User: A phenylalanine sits amid the site on my target, a MerR family transcriptional regulator from an unclassified Marinobacter, with arginines nearby on the same helix. How does my 75-residue minibinder meet it?

Target: MKVKEIARLAEVTPDIVRFYNREGLLRPRQNPRNGYYVYGSEDLCRLRFIRMANKLGLSLYEIKVILSQAMEDGLLSGDLKALFTDRLSWLEQELNELKRLRDDMNAAIEVWQQMPDGAPNGRSVQELIEQWS

Starting binder: MKKFTPKERLEIYEKGVELGKKLYAEDDESNPSIEDILRENGYSDDVVEAFRQMFLIVELGDTKAFVKFVKEVLQ

Backbone model:
Amino acid sequence: MKVKEIARLAEVTPDIVRFYNREGLLRPRQNPRNGYYVYGSEDLCRLRFIRMANKLGLSLYEIKVILSQAMEDGLLSGDLKALFTDRLSWLEQELNELKRLRDDMNAAIEVWQQMPDGAPNGRSVQELIEQWS
Amino acid sequence: MKKFTPKERLEIYEKGVELGKKLYAEDDESNPSIEDILRENGYSDDVVEAFRQMFLIVELGDTKAFVKFVKEVLQ
């Protein structure tokens, strides 16, 4: 596949494909007659993983680490689901931490809503600061 | 090492996209990335890195890079 076709199948732009290849995340071969990069099914799998990881908020660095580990372990094909499942478990842990933060913020809002004058007093503000630290 | 302001980095990004559009209009299966095009047009490594950082924000939606960029704009 040339760059336009693999971009279409991965639902990304050709510029994104060229960028990820420049970053060393893809391994196209060159057609010896015309010099164009030829992307394979493994490059398509990598792009689909990268696209999903981006949508979940993973940085380029984190994506590089995961793919380097998968490439060293030979997990380039049908095992992308297993690798992604491990990242979902990590993401669930992050969501639980954010839920705890949300609950702390809701508790602080309840204290403020119960203040007699509708303004936080010095003690209530100090308690909120200590909870958020 | 030369640091660019947020405005200068955005201008670098827009210039790189413009050069890419010109090349890809002639051959939309062309191998070079916009980073490669910038180097071929004589831009320094500092300019190419500025383009790369903006590409992470604009095209890839890198949240950490975006937050850092916004903080620099506001300061």

Advisor: Everything I say about structure and binding comes from prediction, and none of it is measured. That phenylalanine, target F19, lies against R52, F55, L56 and L60 of the binder's third helix. The binder loop spanning positions 27 to 33 meets target K2, K4, R18 and Y36. Each trial is compared with the incumbent, the best design so far.

User: What happens with E to D at position 29 and S to E at position 33?

Advisor: Binder E29 rests against target K2, K4 and Y36 and hydrogen bonds to the backbone of V3 and K4, while binder S33 touches target R18. Predicted affinity decreases, so the starting design stays. D29 and E33 form salt bridges to target K2 and R22, respectively, but the bond to V3 disappears. Aspartate's shorter reach may be the cost, though neither replacement is tested alone.

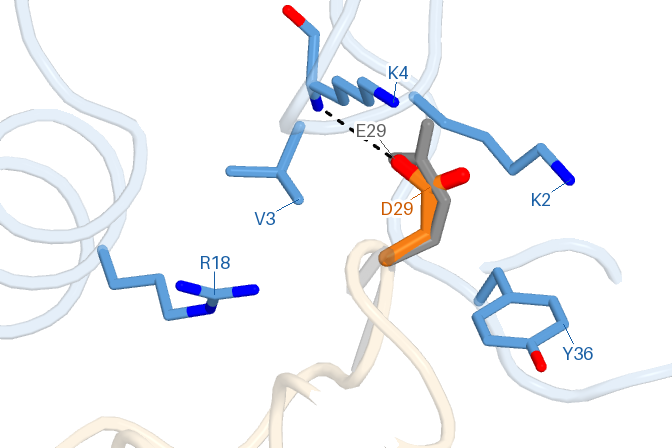
E to D at position 29 near target K2, V3, K4 and Y36, with the old side chain gray, the new one orange and target residues blue. Throughout, dashed lines are the polar contacts of just the one model drawn; some don't hold up in repeat predictions, and the text doesn't count them.

User: And D to Y at position 28 with S to T at position 33?

Advisor: Binder D28 makes a salt bridge with target K4, and S33 lies against target R18. The modelled interface deteriorates. Y28 still touches K4, and T33 adds target R22, but losing the charge pair plausibly outweighs that gain.

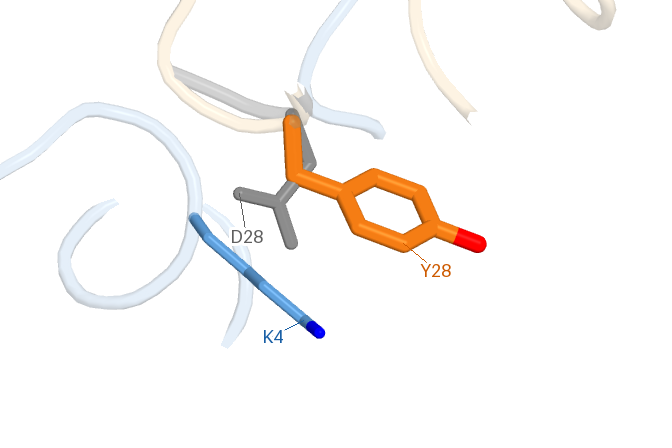
D to Y at position 28 beside target K4.

User: What about E to D at position 35 and F to N at position 55?

Advisor: E35, in the binder's second helix, sits near the like charge of target E23, and F55 covers target D15, I16 and F19. Predicted affinity decreases sharply, and no reliable binding arrangement emerges. I suspect the exchange of a large hydrophobic ring for a small polar amide, though D35 could contribute.

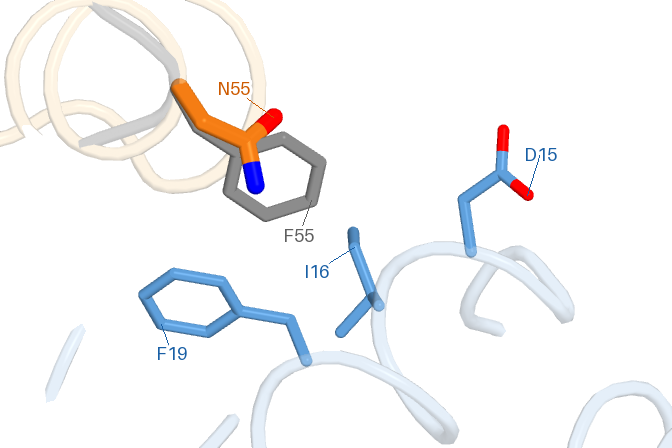
F to N at position 55 with target D15, I16 and F19.

User: How about E to S at position 29 with D to P at position 36?

Advisor: Binder E29 holds the target backbone at V3 and K4, and D36 pairs with target R22. The predicted effect is strongly negative, leaving the binder's placement uncertain. Serine may be too short for those bonds, while proline removes a charge and could distort the second helix.

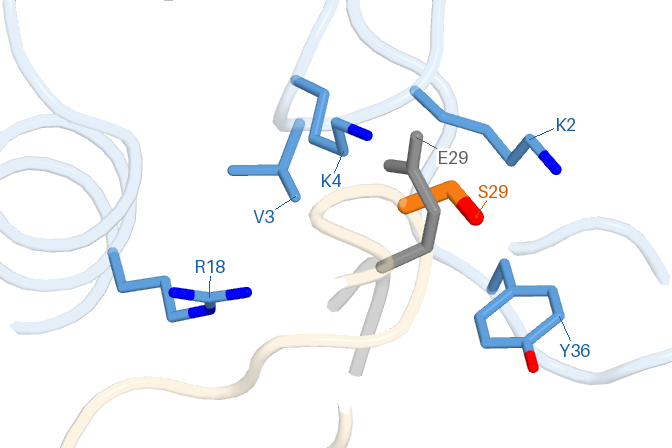
E to S at position 29 with target K2, V3, K4 and Y36.

User: What does D to L at position 27 do alone?

Advisor: Binder D27 lies against target Y36 and hydrogen bonds to it. This replacement is predicted to weaken binding greatly, with no dependable model of the complex. Leucine's side chain cannot form that bond, which suggests the loop needs a polar partner for the tyrosine.

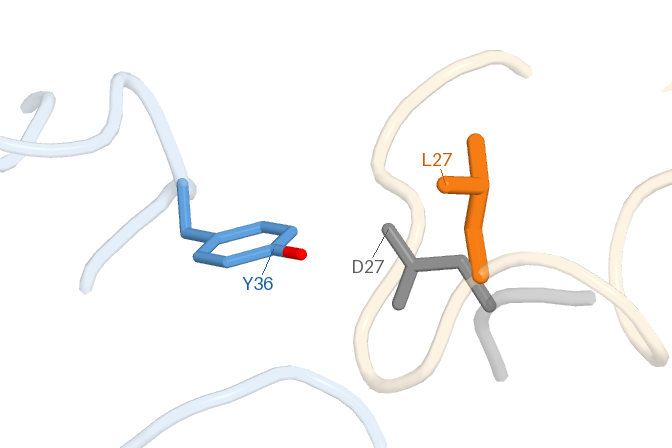
D to L at position 27 beside target Y36.

User: And E to W at position 35?

Advisor: Binder E35 is the acid close to target E23. Predicted affinity decreases. W35 reaches target F19 and R22, but binder R52 loses contact with F19, and S33 with target R18. The bulky ring probably displaces its neighbours, cancelling any relief from repulsion.

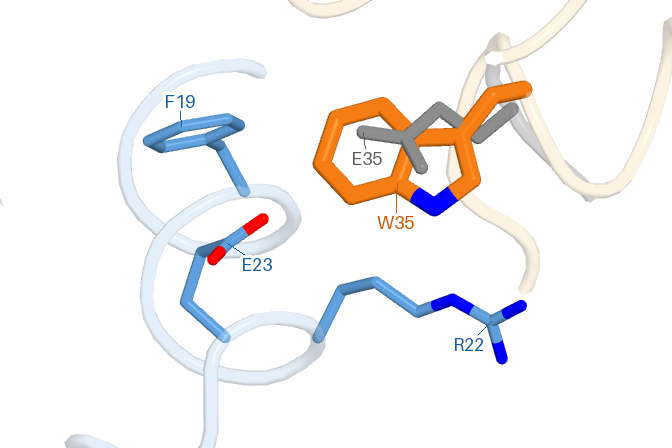
E to W at position 35 near target F19, R22 and E23.

User: What about E to V at position 29 with E to Y at position 35?

Advisor: Binder E29 bonds to the target backbone, whereas E35 only neighbours target E23. The modelled interface deteriorates severely, and its contacts become unreliable. Valine cannot supply glutamate's hydrogen bonds, and another ring at position 35 may compound the loss.

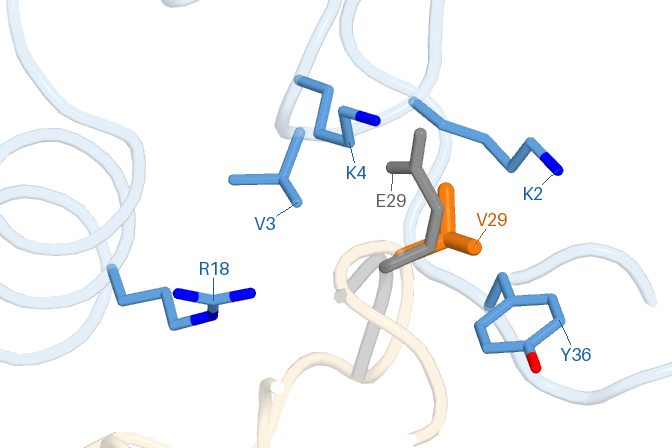
E to V at position 29 with target K2, V3, K4 and Y36.

User: Suppose D to Y at position 28 comes with N to M at position 31?

Advisor: Binder D28 pairs with target K4, and N31 hydrogen bonds to the backbone of target G35 and Y37. Predicted affinity decreases steeply, with no convincing placement. The earlier trial containing Y28 suffers less, so losing asparagine's hold on the target strand is a likely additional cause.

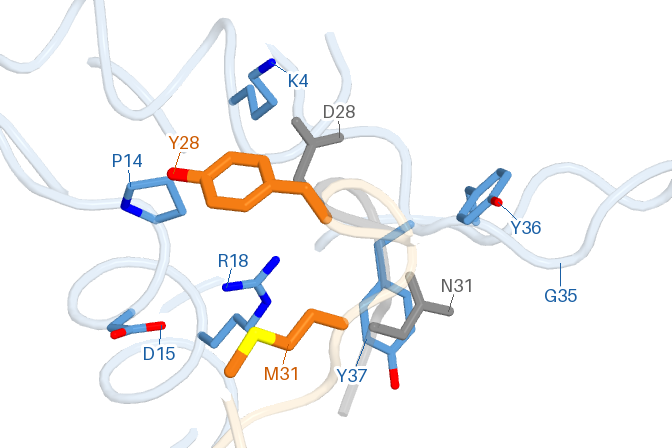
D to Y at position 28 and N to M at position 31 near target K4, G35, Y36 and Y37.

User: What follows from R to H at position 52 and L to Y at position 60?

Advisor: Binder R52 touches target F19 and forms a salt bridge with E23, while binder L60 nestles against target I16, F19 and Y20. The predicted effect is negative. H52 keeps only F19. Y60 gains hydrogen bonds to target N54, L58 and L60 but leaves I16 and F19. The new bonds apparently fail to repay the lost packing and salt bridge.

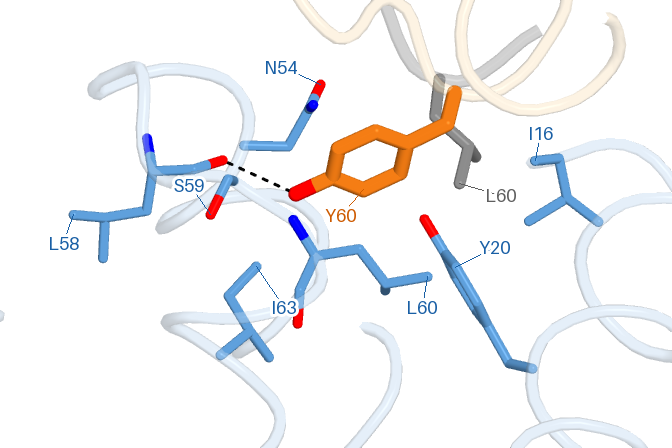
L to Y at position 60 among target I16, Y20, N54, L58 and L60.

User: And P to A at position 32 with T to K at position 63?

Advisor: P32, in the binder loop, grazes target R18, and T63, in the fourth helix, has no consistent partner. Predicted affinity increases, and this design becomes the incumbent. A32 still only grazes R18, and K63 just brushes target G57, so the contacts do not explain the gain.

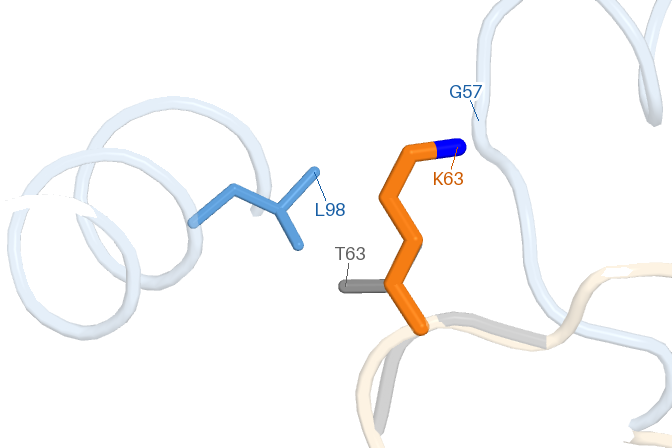
T to K at position 63 with target G57 and L98.

User: From there, what does F to V at position 55 do?

Advisor: Binder F55 spans target D15, I16 and F19. Predicted affinity is essentially unchanged, and the incumbent keeps F55. V55 touches only F19, and binder L56 and L60 lose some packing, while binder E59 settles against target I16. A smaller hydrophobic residue seems tolerable, perhaps through that compensation.

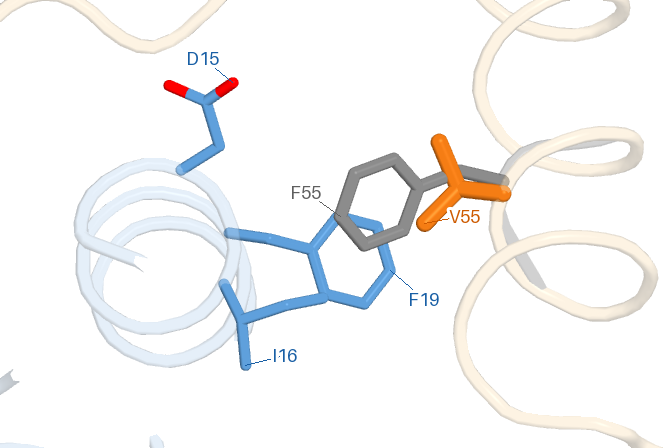
F to V at position 55 with target D15, I16 and F19.

User: How about R to Q at position 52 and D to I at position 62?

Advisor: Binder R52 meets target F19 and E23, and D62, in a short loop, skims target S59 and L60. The pair is predicted to weaken binding substantially. Q52 keeps F19 but offers E23 only a hydrogen bond, and I62 scarcely reaches target N54. Binder L56 loses target L60, and binder L60 loses a backbone bond the incumbent makes to N54. The missing salt bridge is a plausible contributor.

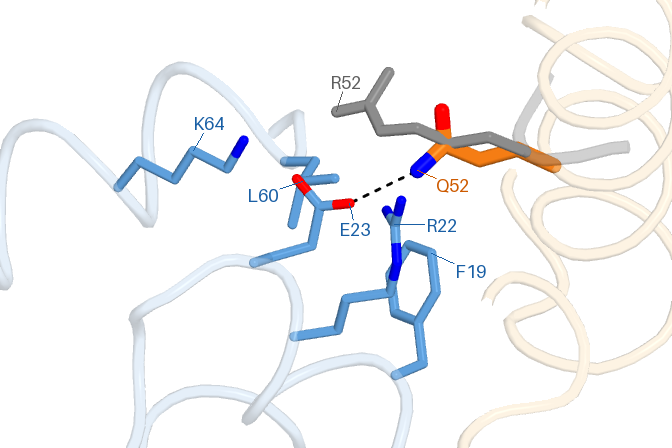
R to Q at position 52 near target F19, E23 and K64.

User: What comes of S to Y at position 33 with D to N at position 36?

Advisor: Binder S33 rests on target R18, and binder D36 forms a salt bridge with target R22. The predicted effect is strongly negative, and the binder finds no trustworthy position on the target. Tyrosine may crowd the arginines, while neutral asparagine gives up the charge pair. Either replacement, or both, could be responsible.

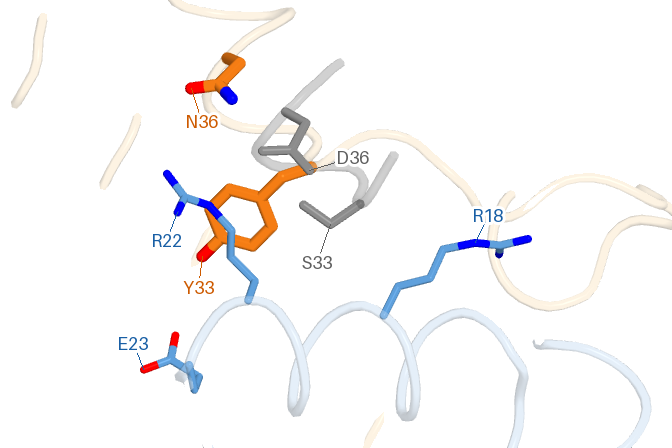
S to Y at position 33 and D to N at position 36 near target R18, R22 and E23.

User: What about E to D at position 59 with D to F at position 62?

Advisor: Binder E59 has only glancing contact with target I16, as D62 does with target S59 and L60. The modelled interface improves, and both replacements carry forward. D59 remains marginal, whereas F62 lies against target N54, L58, S59, L60 and I63. The ring probably helps by covering this partly hydrophobic patch, although the trial does not isolate it.

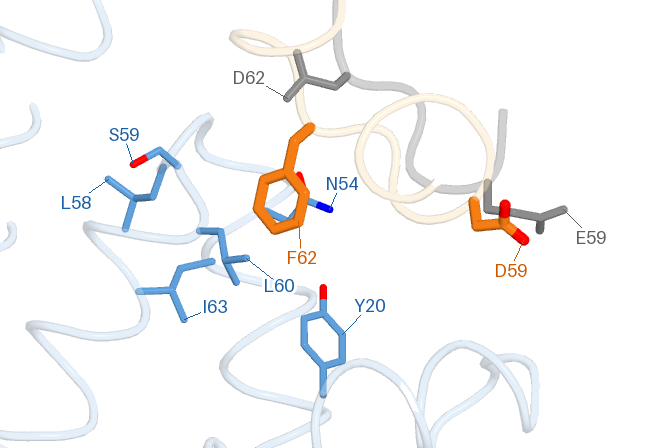
D to F at position 62 and E to D at position 59 with target N54, L58, S59, L60 and I63.

User: And K to D at position 64?

Advisor: Binder K64, in the fourth helix, only skirts target W90 and E94. This replacement is predicted to strengthen binding, and it joins the incumbent. D64 settles against target S59, although binder L56 loses contact with target L60. S59 lies just before a target helix, and the start of a helix often suits a negative charge, which may explain the preference for aspartate.

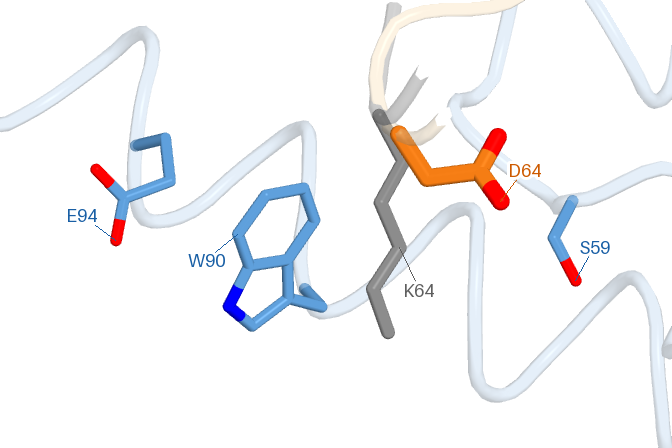
K to D at position 64 with target S59, W90 and E94.

User: What happens with R to L at position 52 and G to Q at position 61?

Advisor: Binder R52 lies on target F19 and pairs with E23, despite the nearby positive charge of target K64. G61, in the binder's short loop, grazes target N54. Predicted affinity decreases. L52 retains F19 alone, and Q61 adds no firm contact. Every replacement tried at position 52 loses the salt bridge and accompanies a decline, which suggests that the charge matters, though each comes with a second replacement.

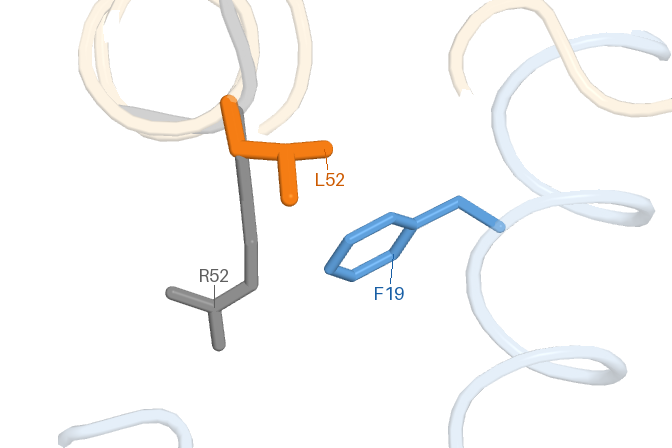
R to L at position 52 beside target F19.

User: How about Y to F at position 24 with D to V at position 59?

Advisor: Y24, in the binder's first helix, leans on target R18, and D59, in the third, brushes target I16. The modelled interface deteriorates severely, leaving no credible arrangement to inspect. Phenylalanine lacks tyrosine's hydroxyl, and branched valine may sit poorly near the helix end, but the earlier contacts do not explain so large a loss.

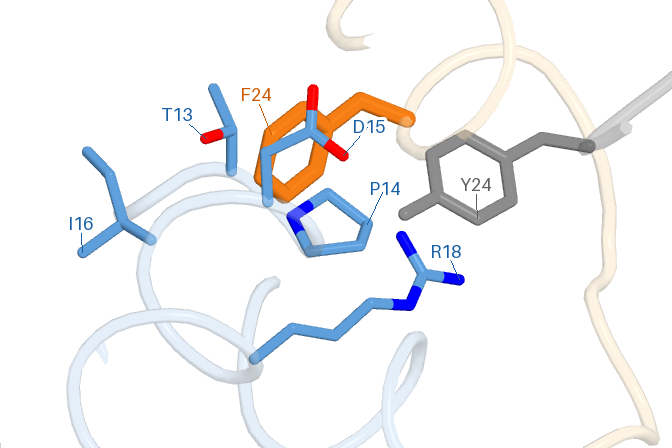
Y to F at position 24 near target P14, D15 and R18.

User: Which design is best overall, and what does this target want from a binder?

Advisor: The best design carries P to A at position 32, E to D at position 59, D to F at position 62, T to K at position 63 and K to D at position 64. Its predicted affinity increases greatly over the start, and its interface is modelled with confidence.

Final binder: MKKFTPKERLEIYEKGVELGKKLYAEDDESNASIEDILRENGYSDDVVEAFRQMFLIVDLGFKDAFVKFVKEVLQ

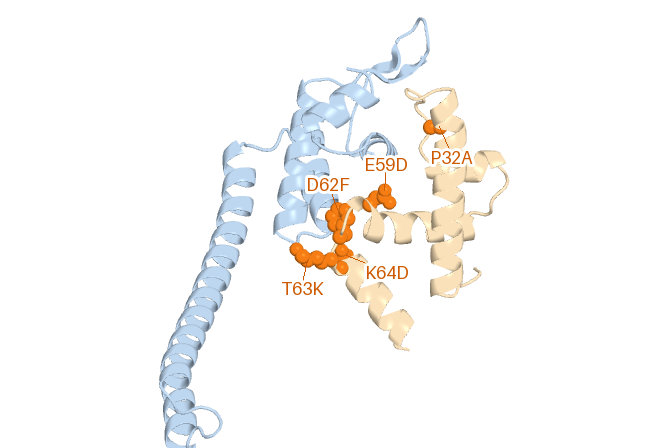
The whole final complex, with the target pale blue, the binder pale orange and the side chains that differ from the start as orange spheres.

The predictions favor a polar, acidic binder loop: D27 for target Y36, D28 for target K4, and E29 and N31 for the target backbone. They also favor keeping binder Y24 and a small residue at position 33 beside target R18, with binder D36 and R52 answering the charges of target R22 and E23. Most of these preferences are inferred from paired replacements.

Around target F19, they favor hydrophobic side chains, with phenylalanine or valine at binder position 55 and leucine at 60. An aromatic ring at 62 and aspartate at 64 appear to extend the interface around target S59. They argue against removing the loop's hydrogen bonds, giving up the salt bridges, or placing bulky rings at binder positions 33 and 35.